# Redesigning a nanobody against UPF0235 protein FI711_00055

The target is UPF0235 protein FI711_00055 from the SAR202 cluster: MPLKKSESPQLPEAQSKEARCVLKVRVQAKASKNLVEGYVGDTFRLQVTAPPENGKANAAVIALLAAALDINRSRLTIIKGTRSRDKIVGVESLTLEEAGRRLTSATQ

The starting nanobody, numbered sequentially rather than by an antibody scheme: QVQLVESGGGLVQAGGSLRLSCTASGRGFNIFTTAWFRQAPGKERDRVSAISRSGRSTWYHDSVKGRFTISRDNAKNTVYLQMNSLKPEDTAVYYCAATAFGVDAPESEYQYWGQGTQVTVSS

In silico complex, binder last:
């Protein structure tokens, strides 16, 4: 019978996929440690220990951003800059405002 | 530089409980994922549980799920492991460790480690 609805969490972050954003990031590879540094202008800076070649740095960038945003890695995709220090990263199911808030709190 | 110090280990009878604490110093609070690992004599070190920097995400090894609870108090820069219904096979040195990555990070990505605290569960 009827409804219950209400509350359904069947509409969690998956249903808010329409609320997505892109982040400008700048990456230092082969750094001494994995660390998020913070914003300089509209660009989020971070360091990874992984070397730059063969996608290793890119995988570490995704893992580090996922931890800083406290979301699953599968919600992050490098849209541009696969071979560049300057990357555009897409974020599913999170607004730019909320992503910025989380990234700022992760760089204290 | 992050320094991690474990406390709360000891000897307890099977079925008993202990609460381990891991206190961080150096970099301030809540900027790292923290995990507990354990190593029994002659065995490889295993990840027991992990908690994200915000506490929003947690992970547990299947052998401890339902019995152990990880939590954090970022005002005190401390992560706790409440261990209930302890069994002799939980006997190990328990290590606190921290990483900039998430709760799914493998052991090799943990950058900072405590010295360990012994937990012994007698039958």
């Amino acid at each position: 019978m009827p409804l219950k609805k209400s509350e359904s969490p069947q509409l969690p972050e998956a249903q808010s996929k329409e609320a997505r954003c892109v982040l400008k990031v700048r990456v230092q590879a082969k750094a001494s440690k994995n660390l998020v540094e913070g914003y300089v202008g509209d660009t989020f800076r971070l360091q990874v220990t992984a070397p730059p070649e063969n996608g290793k740095a890119n995988a570490a960038v995704i893992a580090l951003l996922a931890a800083a945003l406290d979301i699953n890695r599968s919600r992050l995709t490098i849209i541009k800059g696969t071979r560049s220090r300057d990357k555009i990263v897409g974020v599913e199911s999170l607004t730019l405002e909320e992503a910025g808030r989380r990234l700022t709190s992760a760089t204290q | 530089q992050v320094q991690l110090v474990e406390s709360g280990g000891g000897l307890v009878q099977a079925g008993g409980s202990l609460r381990l604490s891991c206190t961080a110093s150096g970099r301030g609070f809540n900027i790292f994922t923290t995990a507990w690992f354990r190593q029994a004599p002659g065995k490889e070190r295993d990840r027991v549980s992990a908690i994200s920097r915000s506490g929003r995400s947690t992970w547990y090894h299947d052998s401890v799920k339902g019995r152990f609870t990880i939590s954090r108090d970022n005002a005190k820069n401390t992560v706790y492991l409440q261990m209930n219904s302890l069994k002799p096979e939980d006997t190990a040195v328990y290590y606190c460790a921290a990483t900039a990555f998430g709760v799914d990070a493998p052991e090799s990505e943990y950058q900072y480690w405590g010295q360990g605290t012994q937990v012994t569960v007698s039958s």

All structures and outcomes here are computed predictions, not experimental measurements.

1. Does the binder attach better after the replacements S52Y and F101H? No, it is predicted to attach far less well. The binder's S52, in CDR2, only grazes target D70, while its F101, in CDR3, rests against target N34, A60, A63 and L64. The candidate has no reliable pose. Histidine may be too polar for that mostly nonpolar patch, but either replacement could be responsible. The start remains the working design.

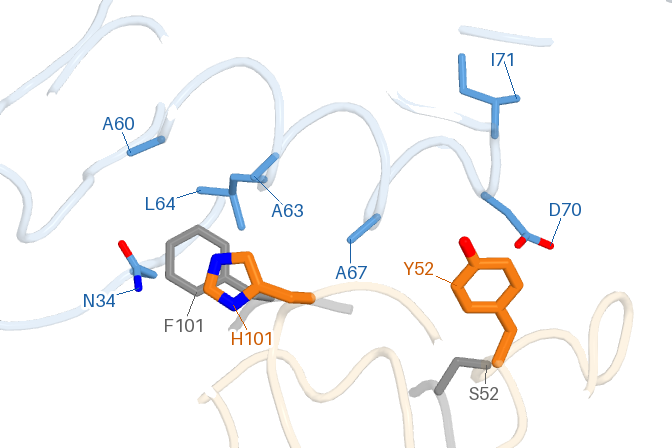
F101H and S52Y near target N34, A60, A63, L64 and D70, with old side chains gray, new ones orange and target residues blue. These views use one predicted model apiece and draw its polar contacts as dashes; the discussion ignores those that don't recur across predictions.

2. Do S52Y and D104E reduce binding? Yes, predicted binding falls steeply. In the working design, CDR3 residue D104 forms a salt bridge with target R73. Glutamate keeps the charge but reaches farther, and tyrosine is much bulkier than serine. With no dependable pose to inspect, we cannot tell which matters.

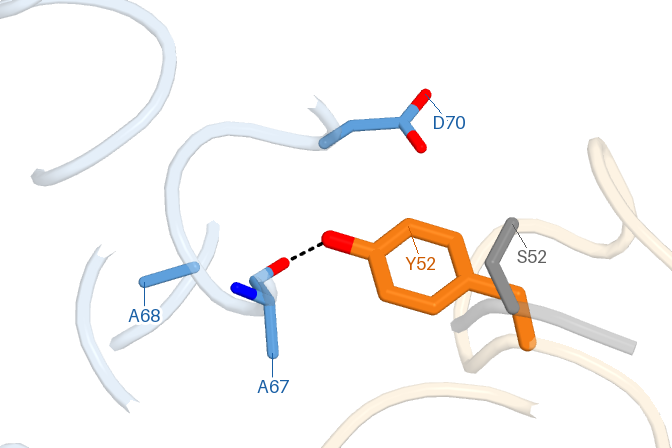
S52Y beside target A67, A68 and D70.

3. True or false: S52T with R53E changes binding very little. False; modelled binding deteriorates badly. The binder's R53 hydrogen bonds to target S105 and the backbone of target A68 and R102, and lies against target A106. Glutamate cannot donate those bonds, which may be why no clear pose emerges, though S52T could contribute.

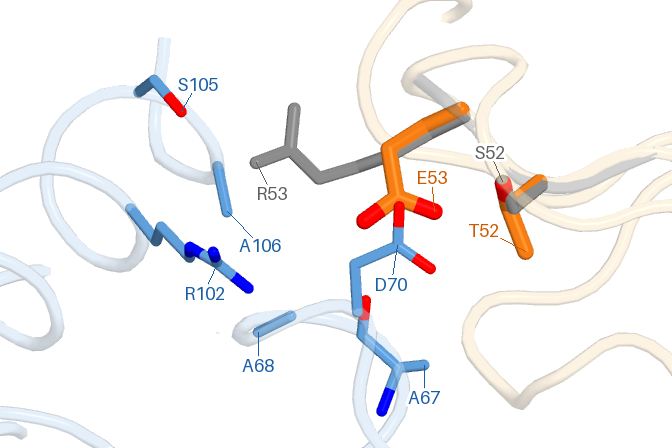
R53E and S52T, laid onto the earlier design's pose, near target A68, D70, R102, S105 and A106.

4. Is attachment any better with S54T and F101K? No, it is expected to be much worse, and the binder's placement becomes uncertain. Its S54 donates a hydrogen bond to target D70, as threonine could in principle. Lysine at 101 would bring a charge to the target's alanine and leucine patch, making it the likelier, but unproven, culprit.

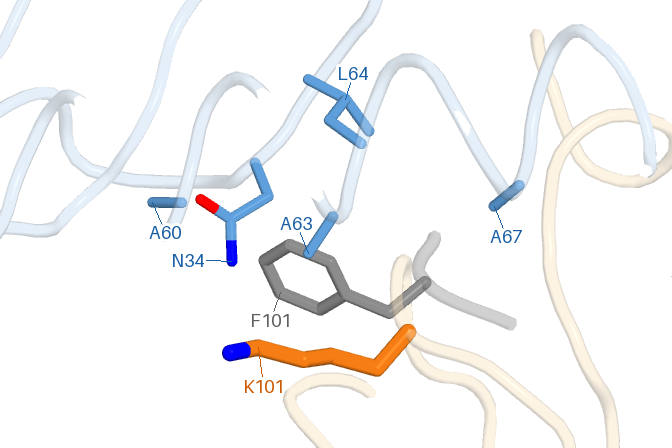
F101K among target N34, A60, A63, L64 and A67.

5. Do R56D and D104W weaken binding? Yes, greatly, according to the prediction. The binder's R56 forms a salt bridge with target D70 but also sits near the positive target R102. Aspartate would reverse both relationships, while tryptophan at 104 gives up the charge pairing with target R73. No convincing pose remains to separate the effects.

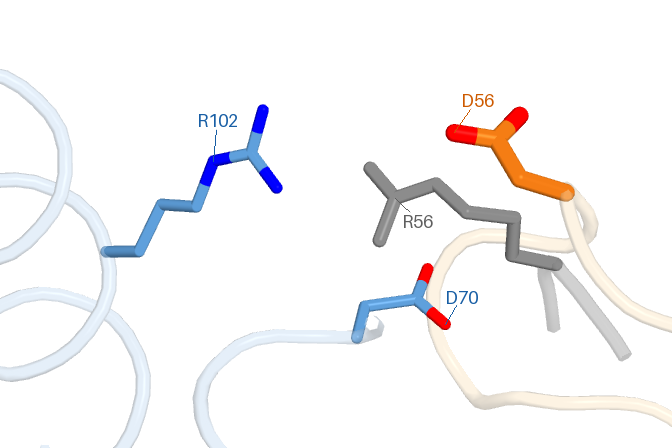
R56D with target D70 and R102.

6. True or false: S52D and A100I leave binding much as it is. False; computed binding is far poorer, with no settled pose. Aspartate at binder position 52 could repel target D70, and isoleucine could crowd target N34, which the binder's small A100 touches. None of these paired candidates is carried forward.

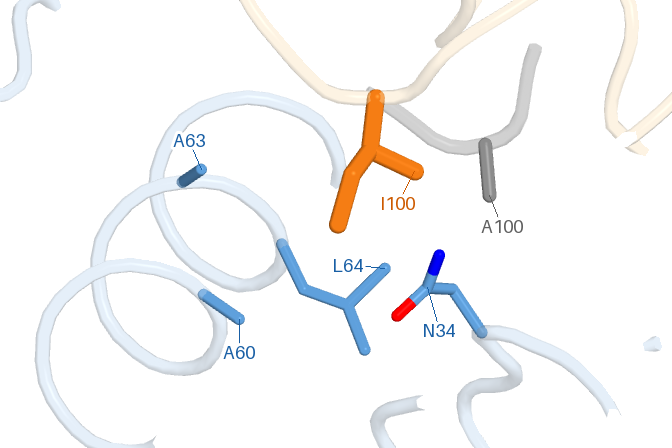
A100I near target N34, A60, A63 and L64.

7. Does F101L on its own help the binder attach? No, predicted attachment is weaker. Leucine still meets target N34, A63 and L64 but misses A60. The pose shifts: the binder's I31 reaches target A106 and its E109 hydrogen bonds to target N34, while its S57 lets go of target D70. A nonpolar side chain alone seems insufficient here, and the ring probably fills the patch better.

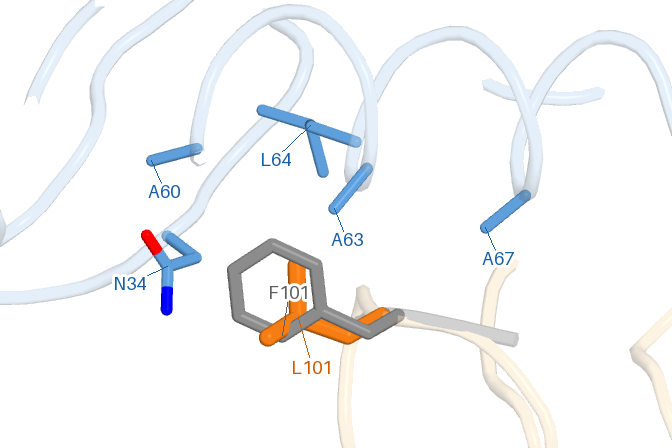
F101L against target N34, A60, A63 and L64.

8. Does G102V reduce binding? Yes, it does in the model. The binder's G102 hardly reaches target A67, whereas valine sits against both A66 and A67. The binder shifts, gaining contacts from N30 to target V36 and from F32 to target L64, but its R53 loses its hydrogen bonds to target A68, R102 and S105. Those losses seem to outweigh the gains, so the glycine stays.

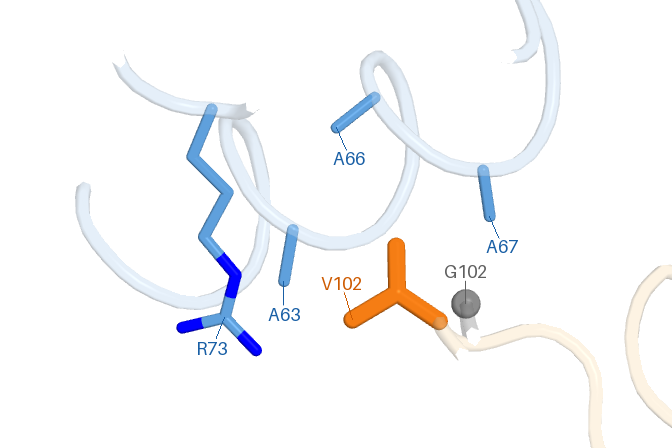
G102V beside target A63, A66, A67 and R73.

9. True or false: S57T makes little difference to binding. True, as predicted. Serine and threonine at this CDR2 position both hydrogen bond to target D70, and the extra methyl group brings no evident benefit. The working design is still the starting sequence.

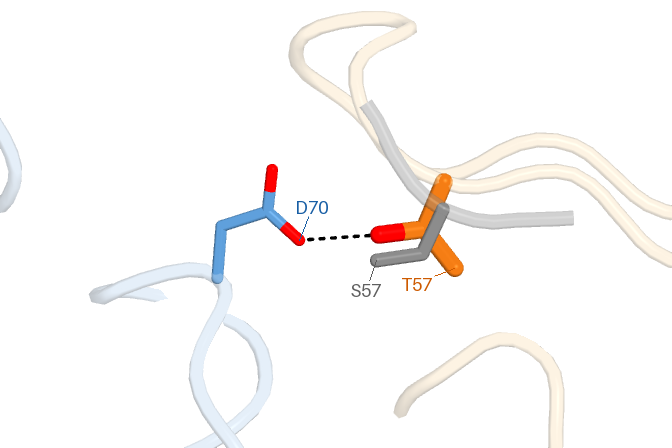
S57T next to target D70.

10. Does the binder attach better when R53W accompanies S57T? Yes, it is predicted to attach better. In a shifted pose, the binder's W53 hydrogen bonds to the backbone of target A67 and A68 and lies against A68, S105 and A106. It gives up arginine's hydrogen bonds to target R102 and S105, while T57 keeps the bond to target D70. Since S57T alone is neutral, tryptophan probably supplies the gain, combining a broad nonpolar face with a hydrogen bond donor. This candidate becomes the working design.

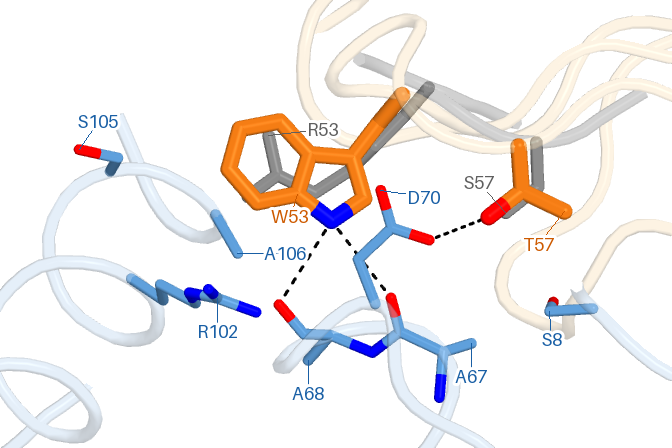
R53W and S57T with target A67, A68, D70, R102, S105 and A106.

11. Do T57R and D104Y cost binding? Yes, the predicted cost is large. The binder's T57 hydrogen bonds to target D70 and its D104 pairs with target R73. Arginine might seem a natural partner for D70, but it is much longer than threonine, and tyrosine cannot form a salt bridge. The candidate yields no trustworthy pose, leaving the cause open.

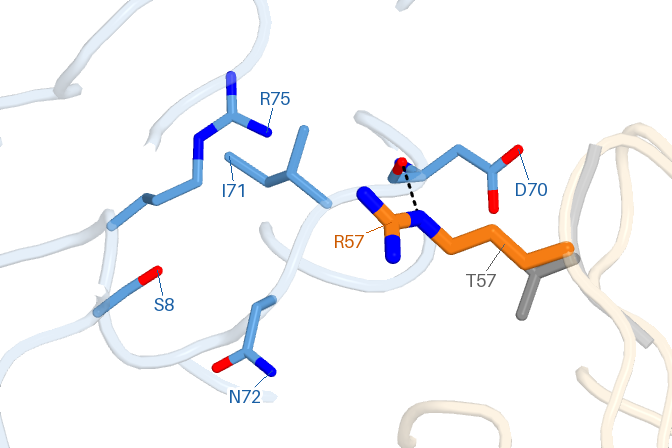
T57R near target D70, I71, N72 and R75.

12. True or false: binding hardly changes with D104Y and Y112S. False; it is expected to deteriorate sharply, again without a reliable pose. The binder's Y112 only brushes target K33, so suspicion falls on losing the salt bridge from D104 to target R73. Still, Y112 might help support CDR3 itself.

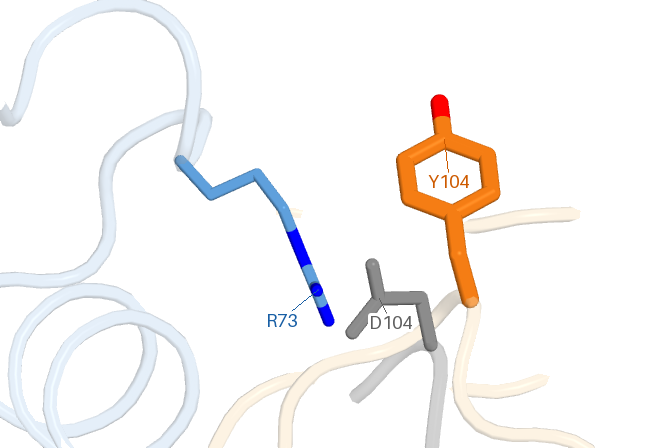
D104Y beside target R73.

13. Does F101N improve attachment? No, modelled attachment is far worse. In the working design, F101 covers target N34, A63 and L64. Asparagine touches only A63, and the pose moves. Being both smaller and polar, it fares worse than leucine did against the start, suggesting that this patch needs a large hydrophobic side chain.

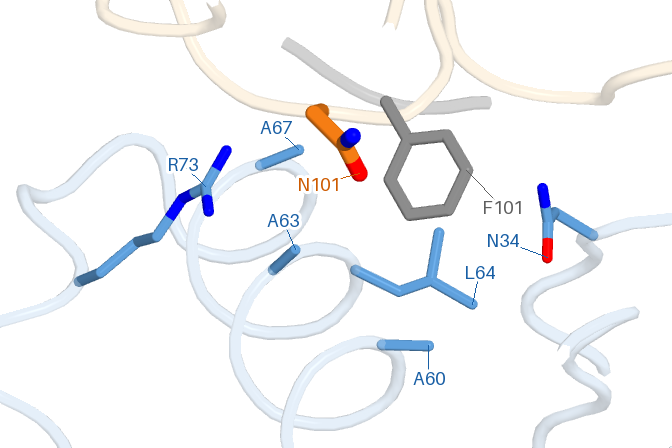
F101N among target N34, A60, A63, L64 and A67.

14. Do R56K and G102P reduce binding? No, they are predicted to increase it. Lysine at binder position 56 loses arginine's salt bridge to target D70 and its packing on D70 and R102, yet stays near the like charge of R102. Proline replaces glycine's glancing contact with packing against target A63, A67 and R73, and the binder's F32, in CDR1, gains contacts with target V36, L64 and A67. Unlike valine, proline may fix the loop in a helpful shape, though neither replacement is tested alone. Both enter the working design.

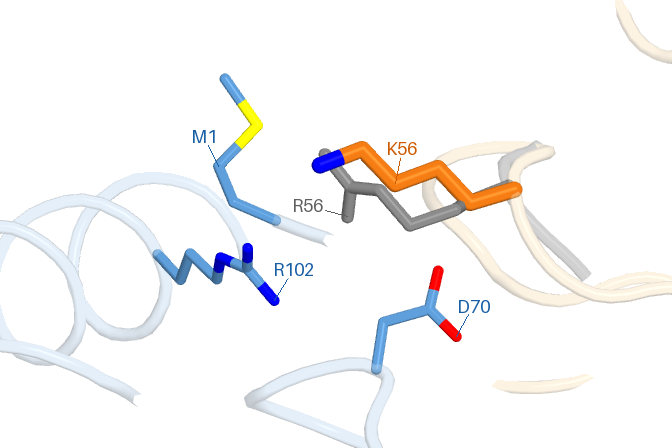
R56K with target D70 and R102.

15. True or false: F32L has little effect on binding. False; computed binding deteriorates. The binder's F32 spans target V36, L64, A67, A68 and A106, whereas leucine holds no lasting contact with the target. Nearby, the binder's N30 loses touch with target L35. The aromatic ring appears to provide a reach that leucine lacks, and F32 is kept.

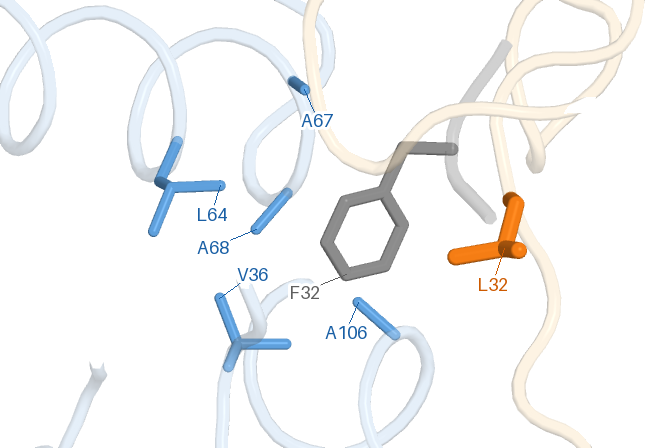
F32L near target V36, L64, A67, A68 and A106.

16. Does the binder hold on better with W53I and D104G? No, it is predicted to hold far less well. Isoleucine cannot reproduce the side-chain hydrogen bonding of W53 to the backbone of target A67 and A68, and glycine removes the salt bridge to target R73. Either loss could explain why no credible pose is found.

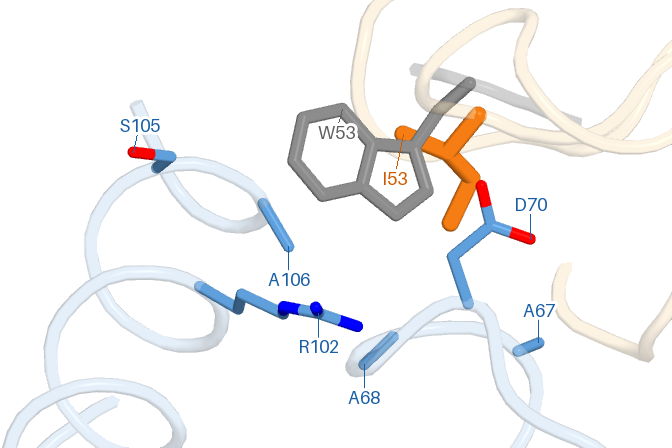
W53I, laid onto the earlier design's pose, near target A67, A68, S105 and A106.

17. Does F29E weaken binding? No, predicted binding strengthens. The binder's F29, in CDR1, has no consistent target contact, but glutamate settles against target K33 and N34. The binder's W53 also gains packing on target A68, while its A100 leaves target N34. A negative charge plausibly suits the neighborhood of K33, although no salt bridge is seen. F29E joins the working design.

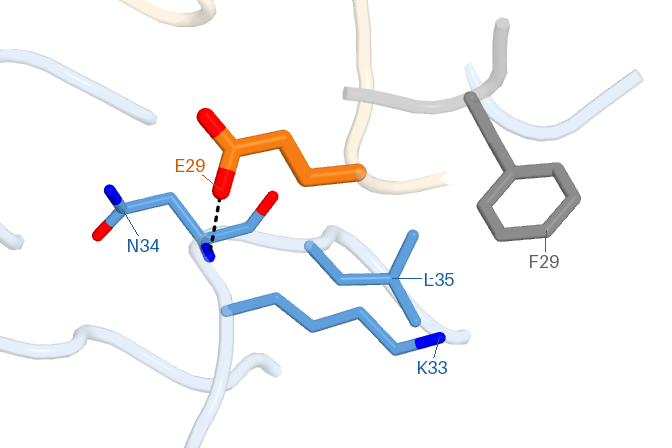
F29E beside target K33, N34 and L35, with the old binder laid onto the new pose.

18. True or false: F32Y with A105L changes binding very little. False; modelled binding deteriorates greatly. Tyrosine keeps all the packing of F32 and adds a hydrogen bond to the backbone of target A106. Leucine at binder position 105 skims target A63 and R73, where alanine skimmed only R73, and the binder's E29 loses contact with target N34. These small changes do not explain so large a drop, and both replacements are discarded.

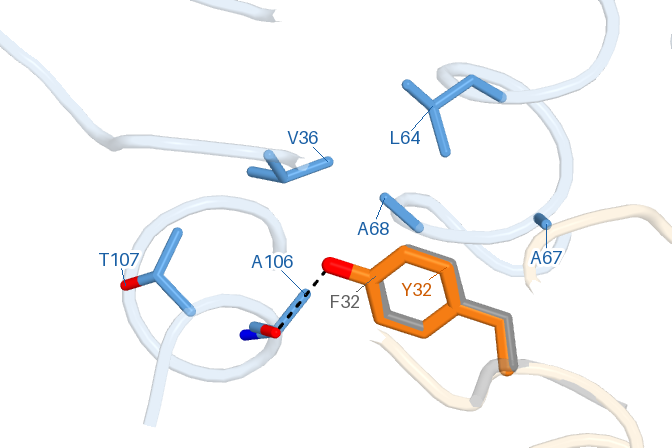
F32Y against target V36, L64, A67, A68 and A106.

The best design overall is candidate 17, which carries F29E, R53W, R56K, S57T and G102P. It is predicted to bind far better than the start, with a confidently modelled interface.

Its sequence is: QVQLVESGGGLVQAGGSLRLSCTASGRGENIFTTAWFRQAPGKERDRVSAISWSGKTTWYHDSVKGRFTISRDNAKNTVYLQMNSLKPEDTAVYYCAATAFPVDAPESEYQYWGQGTQVTVSS

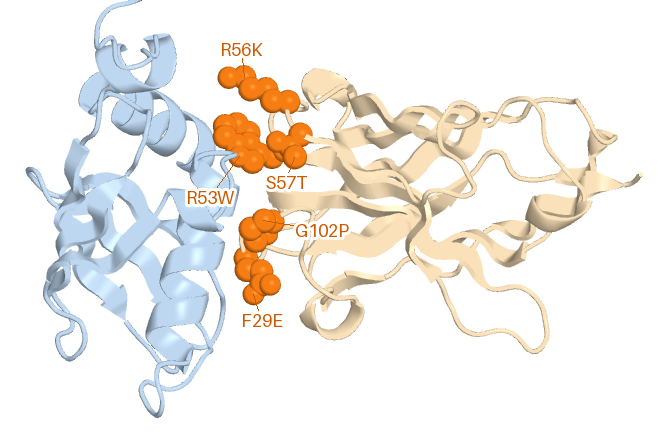
The whole final complex, with the target pale blue, the binder pale orange and side chains that differ from the start as orange spheres.

So what does this target want? The predictions favor aromatic side chains over its alanine-rich helical surface. Binder F101 covers target N34, A60, A63 and L64, and F32 covers V36, L64, A67, A68 and A106. Leucine is a poorer choice at either position, and asparagine at 101 is much poorer. Binder W53 adds a ring that both packs and hydrogen bonds to the target backbone. At binder position 102, proline, introduced alongside K56, fits against target A63, A66, A67 and R73, while valine is disfavored.

Around that core, the predictions favor small hydroxyl side chains at binder positions 52, 54 and 57, all hydrogen bonding to target D70. They also favor glutamate at 29 beside target K33 and N34, with N30 bonding to the backbone of N34 and V36. Aspartate at binder position 104 pairs with target R73. Every candidate that alters 52 or 104 fares much worse, but each has a second replacement, so keeping those residues is a precaution rather than a proven need. Above all, the predictions argue against shrinking the two phenylalanines or making 101 polar, and against assuming that an extra contact means a better binder.